# Mutations at the interface of a nanobody with rat prostate and testis expressed protein 14

The target was prostate and testis expressed protein 14 from Rattus norvegicus, a small, cysteine-rich protein. The site on it was formed mostly by strands, combining exposed hydrophobic side chains with acidic residues and several histidines.

Target sequence: LRCLECDMLNSDGICEKGNSTCEAKEDQECGILVVSQGVDILFGMQDCSSHCLNKTFHHYNLTLDFTCCHDQSLCNEF

Starting nanobody (VHH) sequence: QVQLVESGGGMVQPGGSLRLSCAASGFVPLILYMSWVRRAPGKGPEWVSTISVFFGKTNYADSVKGRFTISRDNAKNTLYLQMNSLKPEDTALYYCAAETAETLRYHWGQGTQVTVSS

The two are predicted to dock like this:
Amino acid sequence: LRCLECDMLNSDGICEKGNSTCEAKEDQECGILVVSQGVDILFGMQDCSSHCLNKTFHHYNLTLDFTCCHDQSLCNEF
Amino acid sequence: QVQLVESGGGMVQPGGSLRLSCAASGFVPLILYMSWVRRAPGKGPEWVSTISVFFGKTNYADSVKGRFTISRDNAKNTLYLQMNSLKPEDTALYYCAAETAETLRYHWGQGTQVTVSS
């Protein structure tokens, strides 16, 4: 399973840092983190993840949405 | 605010082992990365290792690969550095650092001293 790997996705979904792919290990899935402020997306991150628990965290007006997938390669699209 | 408190430093002979801990408190769910950085006497800061909190990816400086292992206990919000095969050149003040989603800046602990000498 190959996953998208990006250290910094901008608000338009374009990778500004670390644009690549990774090969998910046996216990990994494809993960994506999206950080928002109100309704506006601030940035995101993509990588293979060993800690896949789909979660949403709220702190003041920040929201962190972490989701994982394993249904196909590169499924962790923005 | 995220607060970081390091512990586990001490004196050890060459070839020995130590495990450093860094307890994180405050707005812990905002932490994106946690790192160990060391400062040897008379030298600038040197990156040792980083772990990605949401993804679990680890990276190491070449000088410590194979000897040091970074890990994190998500339930306790505690970062660890297992240091094996210690050498005199590993002597330094070891800092825990965390980068948060709120500021994208690193927050630092006070450091814990590691001394490797016979």
């Amino acid at each position: 399973l190959r996953c998208l790997e990006c250290d910094m996705l901008n608000s338009d979904g374009i990778c500004e840092k670390g644009n690549s792919t990774c090969e998910a290990k046996e216990d990994q899935e494809c993960g994506i983190l999206v950080v928002s402020q109100g309704v506006d997306i601030l940035f995101g991150m993509q990588d293979c993840s060993s800690h896949c628990l789909n979660k949403t965290f709220h702190h003041y007006n920040l929201t962190l949405d972490f989701t994982c997938c394993h249904d196909q390669s590169l499924c962790n699209e923005f | 605010q995220v607060q970081l408190v390091e512990s586990g430093g001490g004196m050890v002979q060459p070839g020995g082992s130590l495990r450093l801990s860094c307890a994180a408190s405050g707005f812990v769910p905002l932490i994106l990365y946690m790192s160990w950085v060391r400062r040897a006497p008379g030298k600038g800061p040197e990156w040792v290792s980083t772990i990605s909190v949401f993804f679990g990816k680890t990276n190491y400086a070449d000088s410590v690969k194979g000897r040091f292992t970074i890990s994190r206990d998500n339930a306790k919000n505690t970062l660890y550095l297992q240091m094996n095969s210690l050498k005199p050149e590993d002597t330094a003040l070891y800092y825990c650092a965390a980068e948060t989603a709120e500021t994208l800046r690193y927050h630092w602990g006070q450091g814990t001293q590691v001394t490797v000498s016979s």

All structures and binding outcomes described here were computed, and none was measured. Residues are numbered sequentially along each chain, not by an antibody scheme. Each mutant was made from and compared with the reference, meaning the best design up to that point.

In the starting model, the binder's CDR2 set Phe54 and Phe55 against the target strands, while its Lys57 paired with target Glu5. CDR1 reached from target Phe43 and Met45 to Phe57 and His59, and CDR3 lay over target Val35, Phe43, Leu62 and Leu64.

## CDR2 and CDR1 around target Met45

Mutation of binder Phe55 to Val was predicted to impair binding severely. The CDR2 phenylalanine had lain against target Gly31, Ile32, Met45, Gln46, Asp47, Ser49 and Phe66, with a hydrogen bond between its backbone and that of target Ser50. A glycine in a strand leaves room that a large, flat ring can fill, and the short, branched valine probably could not reach into it. The mutant could not be placed reliably on the target, so its contacts were unknown.

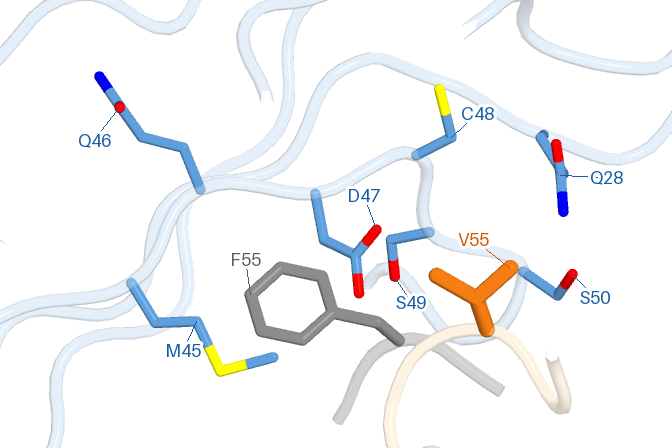
Binder Phe55 to Val near target Met45, Gln46 and Asp47, with the old side chain in gray, the new one in orange and target residues in blue. Here and below, any dashes link polar atoms that lie close in one sampled model; some don't hold up in repeat predictions, and the text doesn't count them.

A mutant combining Tyr33 to Lys in CDR1 with Glu99 to Leu in CDR3 came out behind in the prediction. Tyr33 had rested on target Met45, whereas the lysine formed a salt bridge with target Asp7. Binder position 99 had no lasting target contact with either side chain. Binder Phe27 also moved from target His59 to Tyr60, and binder Pro29 left target Phe57. An exposed salt bridge may have been a poor exchange for aromatic packing on methionine, although the two mutations were not separated.

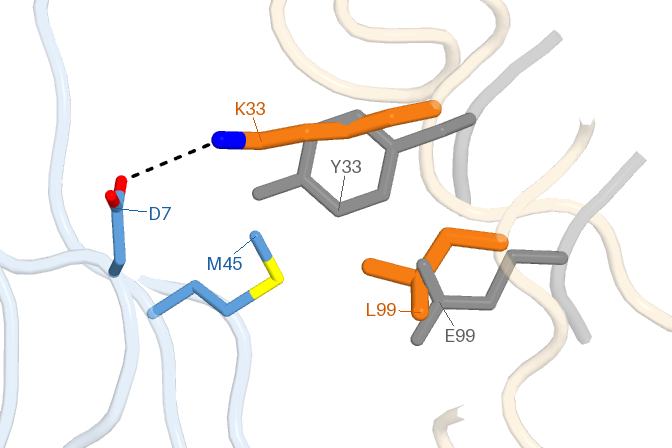
Binder Tyr33 to Lys and Glu99 to Leu, with target Asp7 and Met45.

With binder Tyr33 to Arg alone, predicted binding was slightly reduced. The arginine only grazed target Asp7 and Met45, and neighbouring binder Leu32 lost its own contact with Met45. Both basic replacements therefore gave up packing on the methionine, which suggested that covering it mattered more than offering a charge to the nearby aspartate.

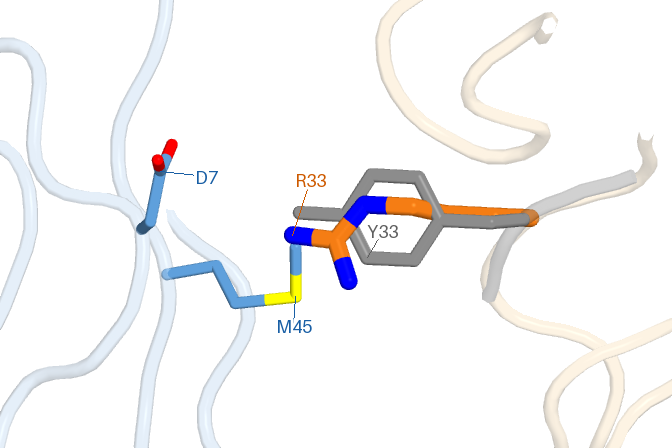
Binder Tyr33 to Arg, beside target Asp7 and Met45.

## Target Phe57 and the stretch from Asp47 to His51

Pro29 to His in CDR1, together with Arg105 to Asn in CDR3, left predicted binding essentially unchanged. The histidine sat against target Phe57 as the proline had, and position 105 had no steady partner before or after. Binder Lys57 gained a salt bridge to target Asp7, and framework Asn74 gained packing and a hydrogen bond with target His51. Binder Phe55, however, lost its contacts with target Ser49 and Ser50. These gains and losses may have offset each other, and the pair was not kept.

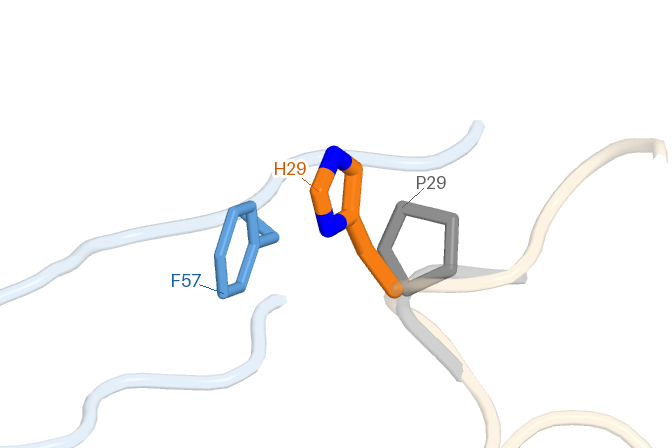
Binder Pro29 to His, with target Phe57.

The triple mutant of binder Phe27 to His, Leu32 to Trp and Phe55 to Thr fell far behind in the prediction. In the reference, the two CDR1 residues provided nonpolar contacts, Phe27 with target His59 and Leu32 with target Phe43 and Met45. No dependable arrangement of the mutant complex emerged. Threonine resembles valine in size and branching, so loss of the Phe55 ring was a plausible cause, but the CDR1 mutations could also have contributed.

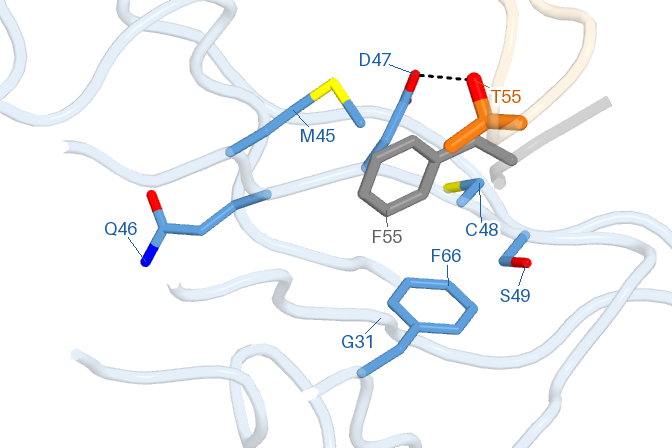
Binder Phe55 to Thr, among target residues including Gly31, Met45 and Phe66.

Gly56 to Asp and Lys57 to Asn, both in CDR2, were together predicted to weaken binding. Gly56 had hardly reached target His51, while Asp56 lay against it and hydrogen bonded to it, adding a backbone hydrogen bond to target Ser50. Asn57 exchanged the salt bridge with target Glu5 for hydrogen bonds to target Gln28 and Asp47. Elsewhere, binder Pro29 lost target Phe57, and binder Phe54 lost its backbone bond to target Ser49. Removing a positive charge and adding a negative one beside an acidic patch may have outweighed the new hydrogen bonds.

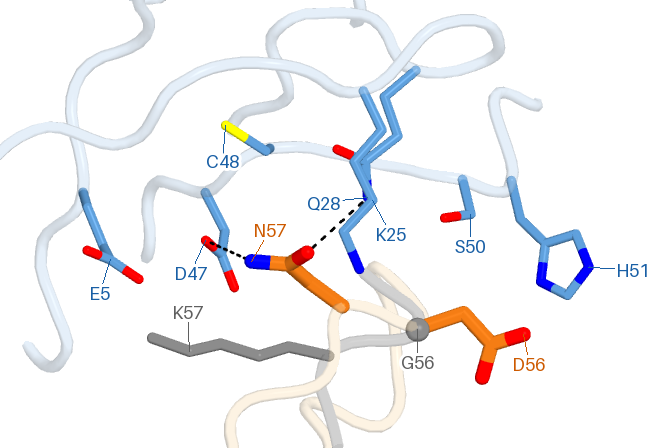
Binder Gly56 to Asp and Lys57 to Asn, with target Glu5, Gln28, Asp47, Ser50 and His51.

Predicted binding was greatly reduced by Phe55 to His and Gly56 to Ser in CDR2, combined with Leu104 to Phe in CDR3. The binder shifted on the target, and His55 lay against target His51 instead of the strand surface that phenylalanine had covered. Ser56 hydrogen bonded to target Asp47 and the backbone of Cys48, while Phe104 kept the leucine's contact with target Phe43. A smaller, more polar ring seemed an inadequate substitute at position 55, though its effect was not isolated.

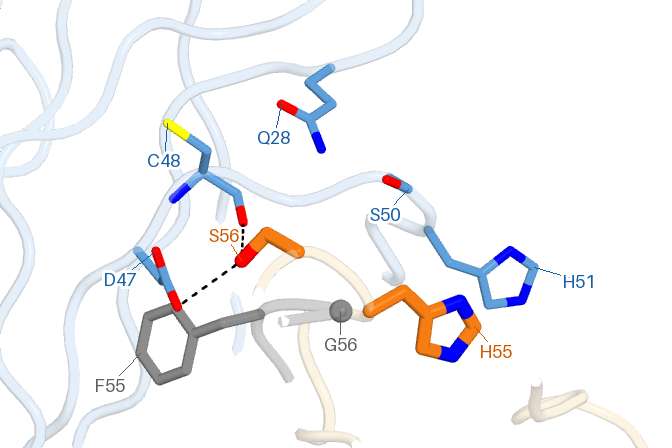
Binder Phe55 to His and Gly56 to Ser near target Asp47, Cys48 and His51, with the old binder laid onto the new pose.

## CDR1 positions 28 and 29

The CDR1 pair Val28 to Thr and Pro29 to Phe was predicted to impair binding. Val28 had made no stable contact, and threonine only brushed target His59 and Tyr60. Phe29 did not inherit the proline's place on target Phe57 and made just a glancing contact with His59. Binder Phe54 lost its contacts with target Phe57 and Ser49, and binder Phe27 came away from His59. New interactions, including a salt bridge from binder Glu99 to target Lys17, apparently did not make up for this disturbed packing.

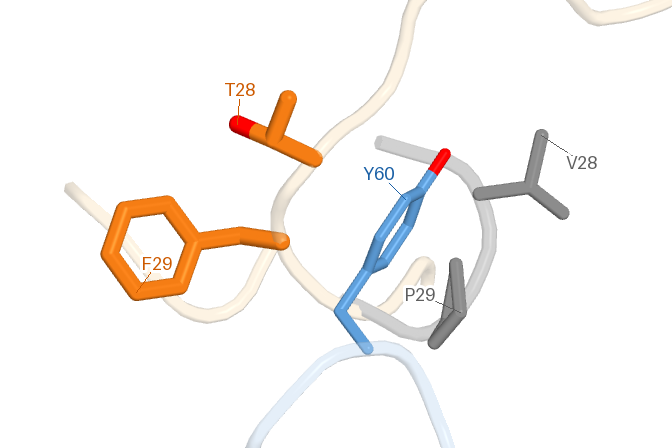
Binder Val28 to Thr and Pro29 to Phe near target Tyr60, with the old binder superimposed on the new pose.

Binder Pro29 to His on its own was predicted to improve binding, and this mutant replaced the starting design as the reference. Both side chains rested on target Phe57, so the contacts did not explain the gain. Histidine can interact favorably with an aromatic ring and removes the backbone restraint of proline, either of which might have helped. The comparison also implied that Arg105 to Asn had cancelled this benefit in the earlier double mutant.

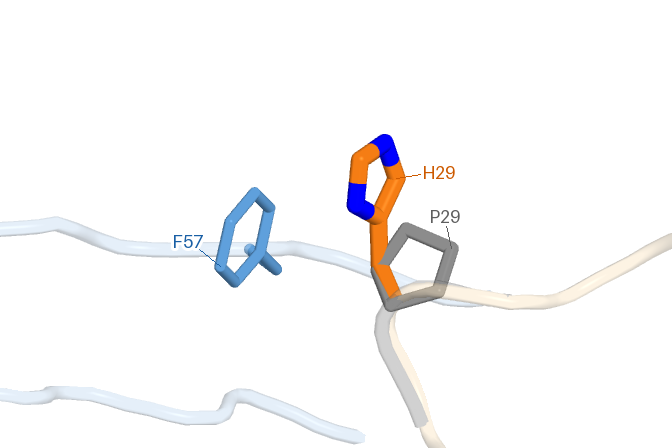
Binder Pro29 to His, next to target Phe57.

## The acidic patch and the hydrophobic strands

Lys57 to Arg in CDR2, with Thr103 to Asn in CDR3, came out ahead in the prediction, and both mutations were carried forward. Lysine had paired with target Glu5 alone, whereas arginine formed salt bridges with both Glu5 and Asp47 and also lay against the latter. Its broad guanidinium group is well suited to spanning two carboxylates. Position 103 had no persistent target contact in either form, making arginine the likelier source of the gain, although it was not tested alone.

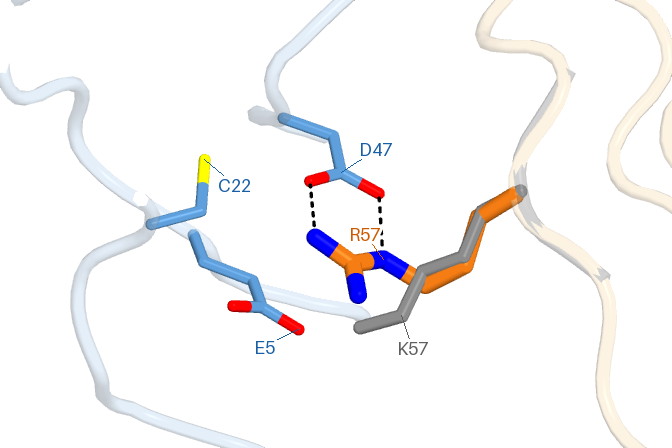
Binder Lys57 to Arg, with target Glu5, Cys22 and Asp47.

Predicted binding was slightly improved by His29 to Tyr, Phe54 to Tyr and Glu102 to Val, one in each CDR, and all three entered the reference. Tyr29 kept the contact with target Phe57 and added packing and a hydrogen bond with target His59. Tyr54 preserved the phenylalanine's contacts with target Leu33, Phe57, Leu64 and Phe66, along with the backbone bond to Ser49. Position 102 remained at the fringe of target His59 and Leu62, and framework Asn74 came against target His51. The wider reach of Tyr29 offered a possible reason for the small gain, but the credit could not be divided.

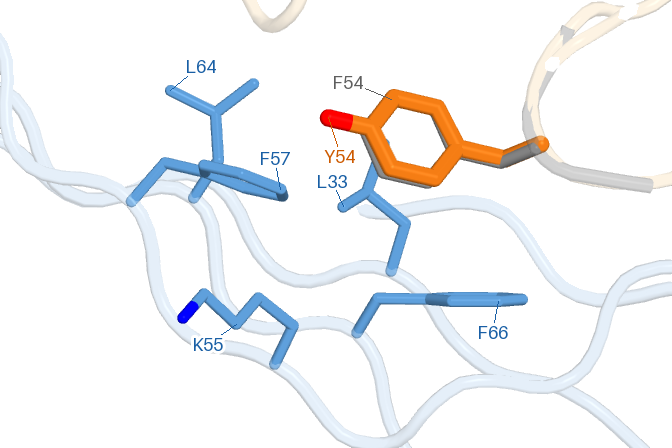
Binder Phe54 to Tyr, with target Leu33, Phe57, Leu64 and Phe66.

Binder Phe55 to Leu with Val102 to Asn was predicted to weaken binding greatly. Leucine still met target Gly31, Met45, Gln46, Asp47 and Phe66, but not Ile32 or Leu33, both of which the ring reached in the reference. Binder Tyr54 lost its backbone bond to target Ser49, and binder Asn74 left target His51. Asn102 was as peripheral as the valine. Hydrophobicity without the length and flatness of phenylalanine appeared insufficient at position 55.

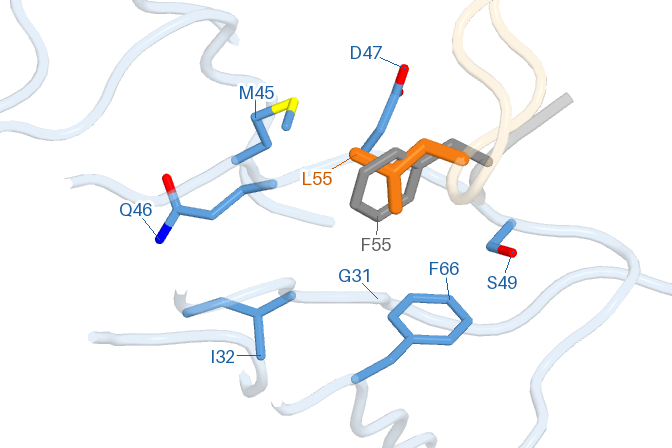
Binder Phe55 to Leu, with target Gly31, Ile32, Met45 and Phe66.

## CDR1 at target His59 and Phe43

Phe27 to Gln in CDR1, again with Val102 to Asn, came out behind in the prediction. Phenylalanine had leaned on target His59, which glutamine scarcely touched, and the marginal contacts of position 102 did not change. Binder Tyr29 lost its hydrogen bond to His59, while binder Ala101 and Leu104 separated from target Leu64 and Phe43, respectively. The Phe27 ring may have helped to seat this side of the interface. Asn102 could have harmed both mutants that carried it, but the larger loss in the preceding one pointed to Leu55.

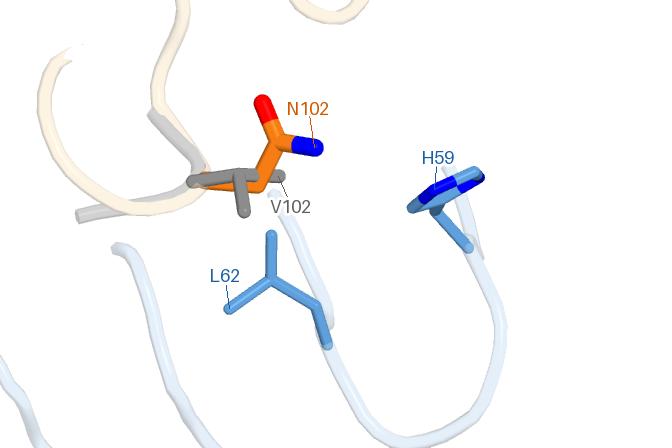
Binder Val102 to Asn, with target His59 and Leu62.

Binder Tyr29 to Phe made no appreciable difference to predicted binding, and tyrosine was retained. The phenylalanine lacked the hydrogen bond to target His59 but still lay against target Phe57 and His59, and it also reached His58. The hydroxyl therefore seemed dispensable. Phenylalanine was tolerated here, so the earlier loss with Phe29 may have reflected the accompanying Thr28 or the different sequence background.

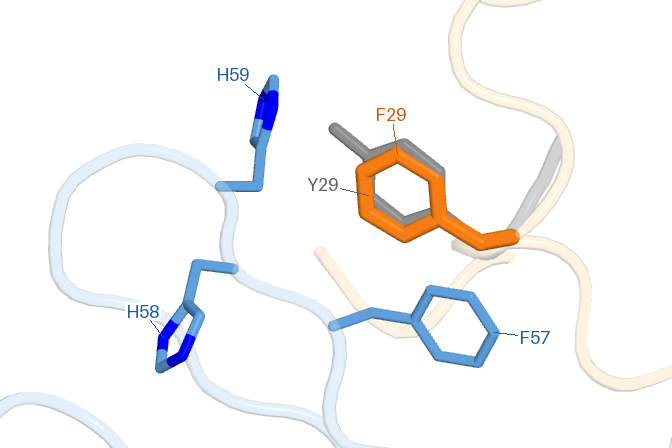
Binder Tyr29 to Phe, with target Phe57, His58 and His59.

Leu32 to Met in CDR1 reduced predicted binding. Methionine kept the leucine's contacts with target Phe43 and Met45 and extended to target Leu33. At the same time, binder Tyr54 and Ala101 lost target Leu64, and binder Leu104 lost target Phe43. The longer side chain may have gained its contact by displacing other parts of the binder from the same hydrophobic surface.

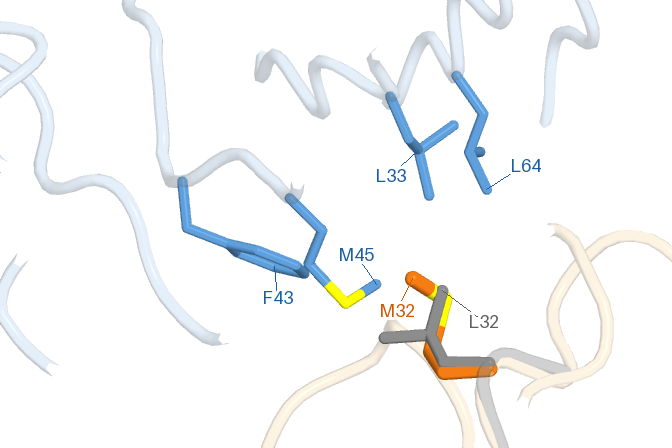
Binder Leu32 to Met, with target Leu33, Phe43, Met45 and Leu64.

## The whole interface

The best design carried Pro29 to Tyr, Phe54 to Tyr, Lys57 to Arg, Glu102 to Val and Thr103 to Asn. It came out far ahead of the starting nanobody in the prediction, and its interface was modelled with confidence.

Final sequence: QVQLVESGGGMVQPGGSLRLSCAASGFVYLILYMSWVRRAPGKGPEWVSTISVYFGRTNYADSVKGRFTISRDNAKNTLYLQMNSLKPEDTALYYCAAETAVNLRYHWGQGTQVTVSS

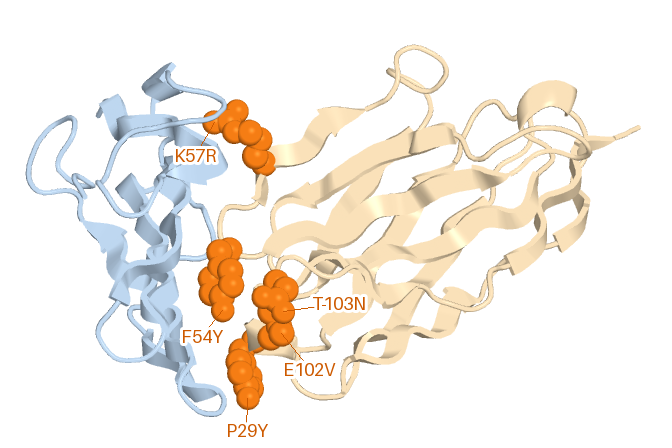
The final complex, with the target in pale blue, the binder in pale orange and the side chains that differ from the start as orange spheres.

The predictions favored a binder that covered the target strands with aromatic CDR2 residues. The clearest preference was for Phe55, over target Gly31 and its neighbours, while either Phe or Tyr at binder position 54 covered target Leu33, Phe57, Leu64 and Phe66. Beside these, the favored designs held a positive charge at position 57, with Arg bridging target Glu5 and Asp47. In CDR1, the predictions favored Phe27 on target His59, an aromatic residue at position 29 on target Phe57, and Leu32 and Tyr33 over target Met45. Ala101 and Leu104 of CDR3 completed the nonpolar cover.

The predictions argued against smaller or more polar residues at binder position 55, basic residues at 33, methionine at 32 and, less directly, a more acidic CDR2. Mutants that gained hydrogen bonds or salt bridges while giving up existing packing did not come out ahead, so the favored polar contacts were those added around an intact hydrophobic surface.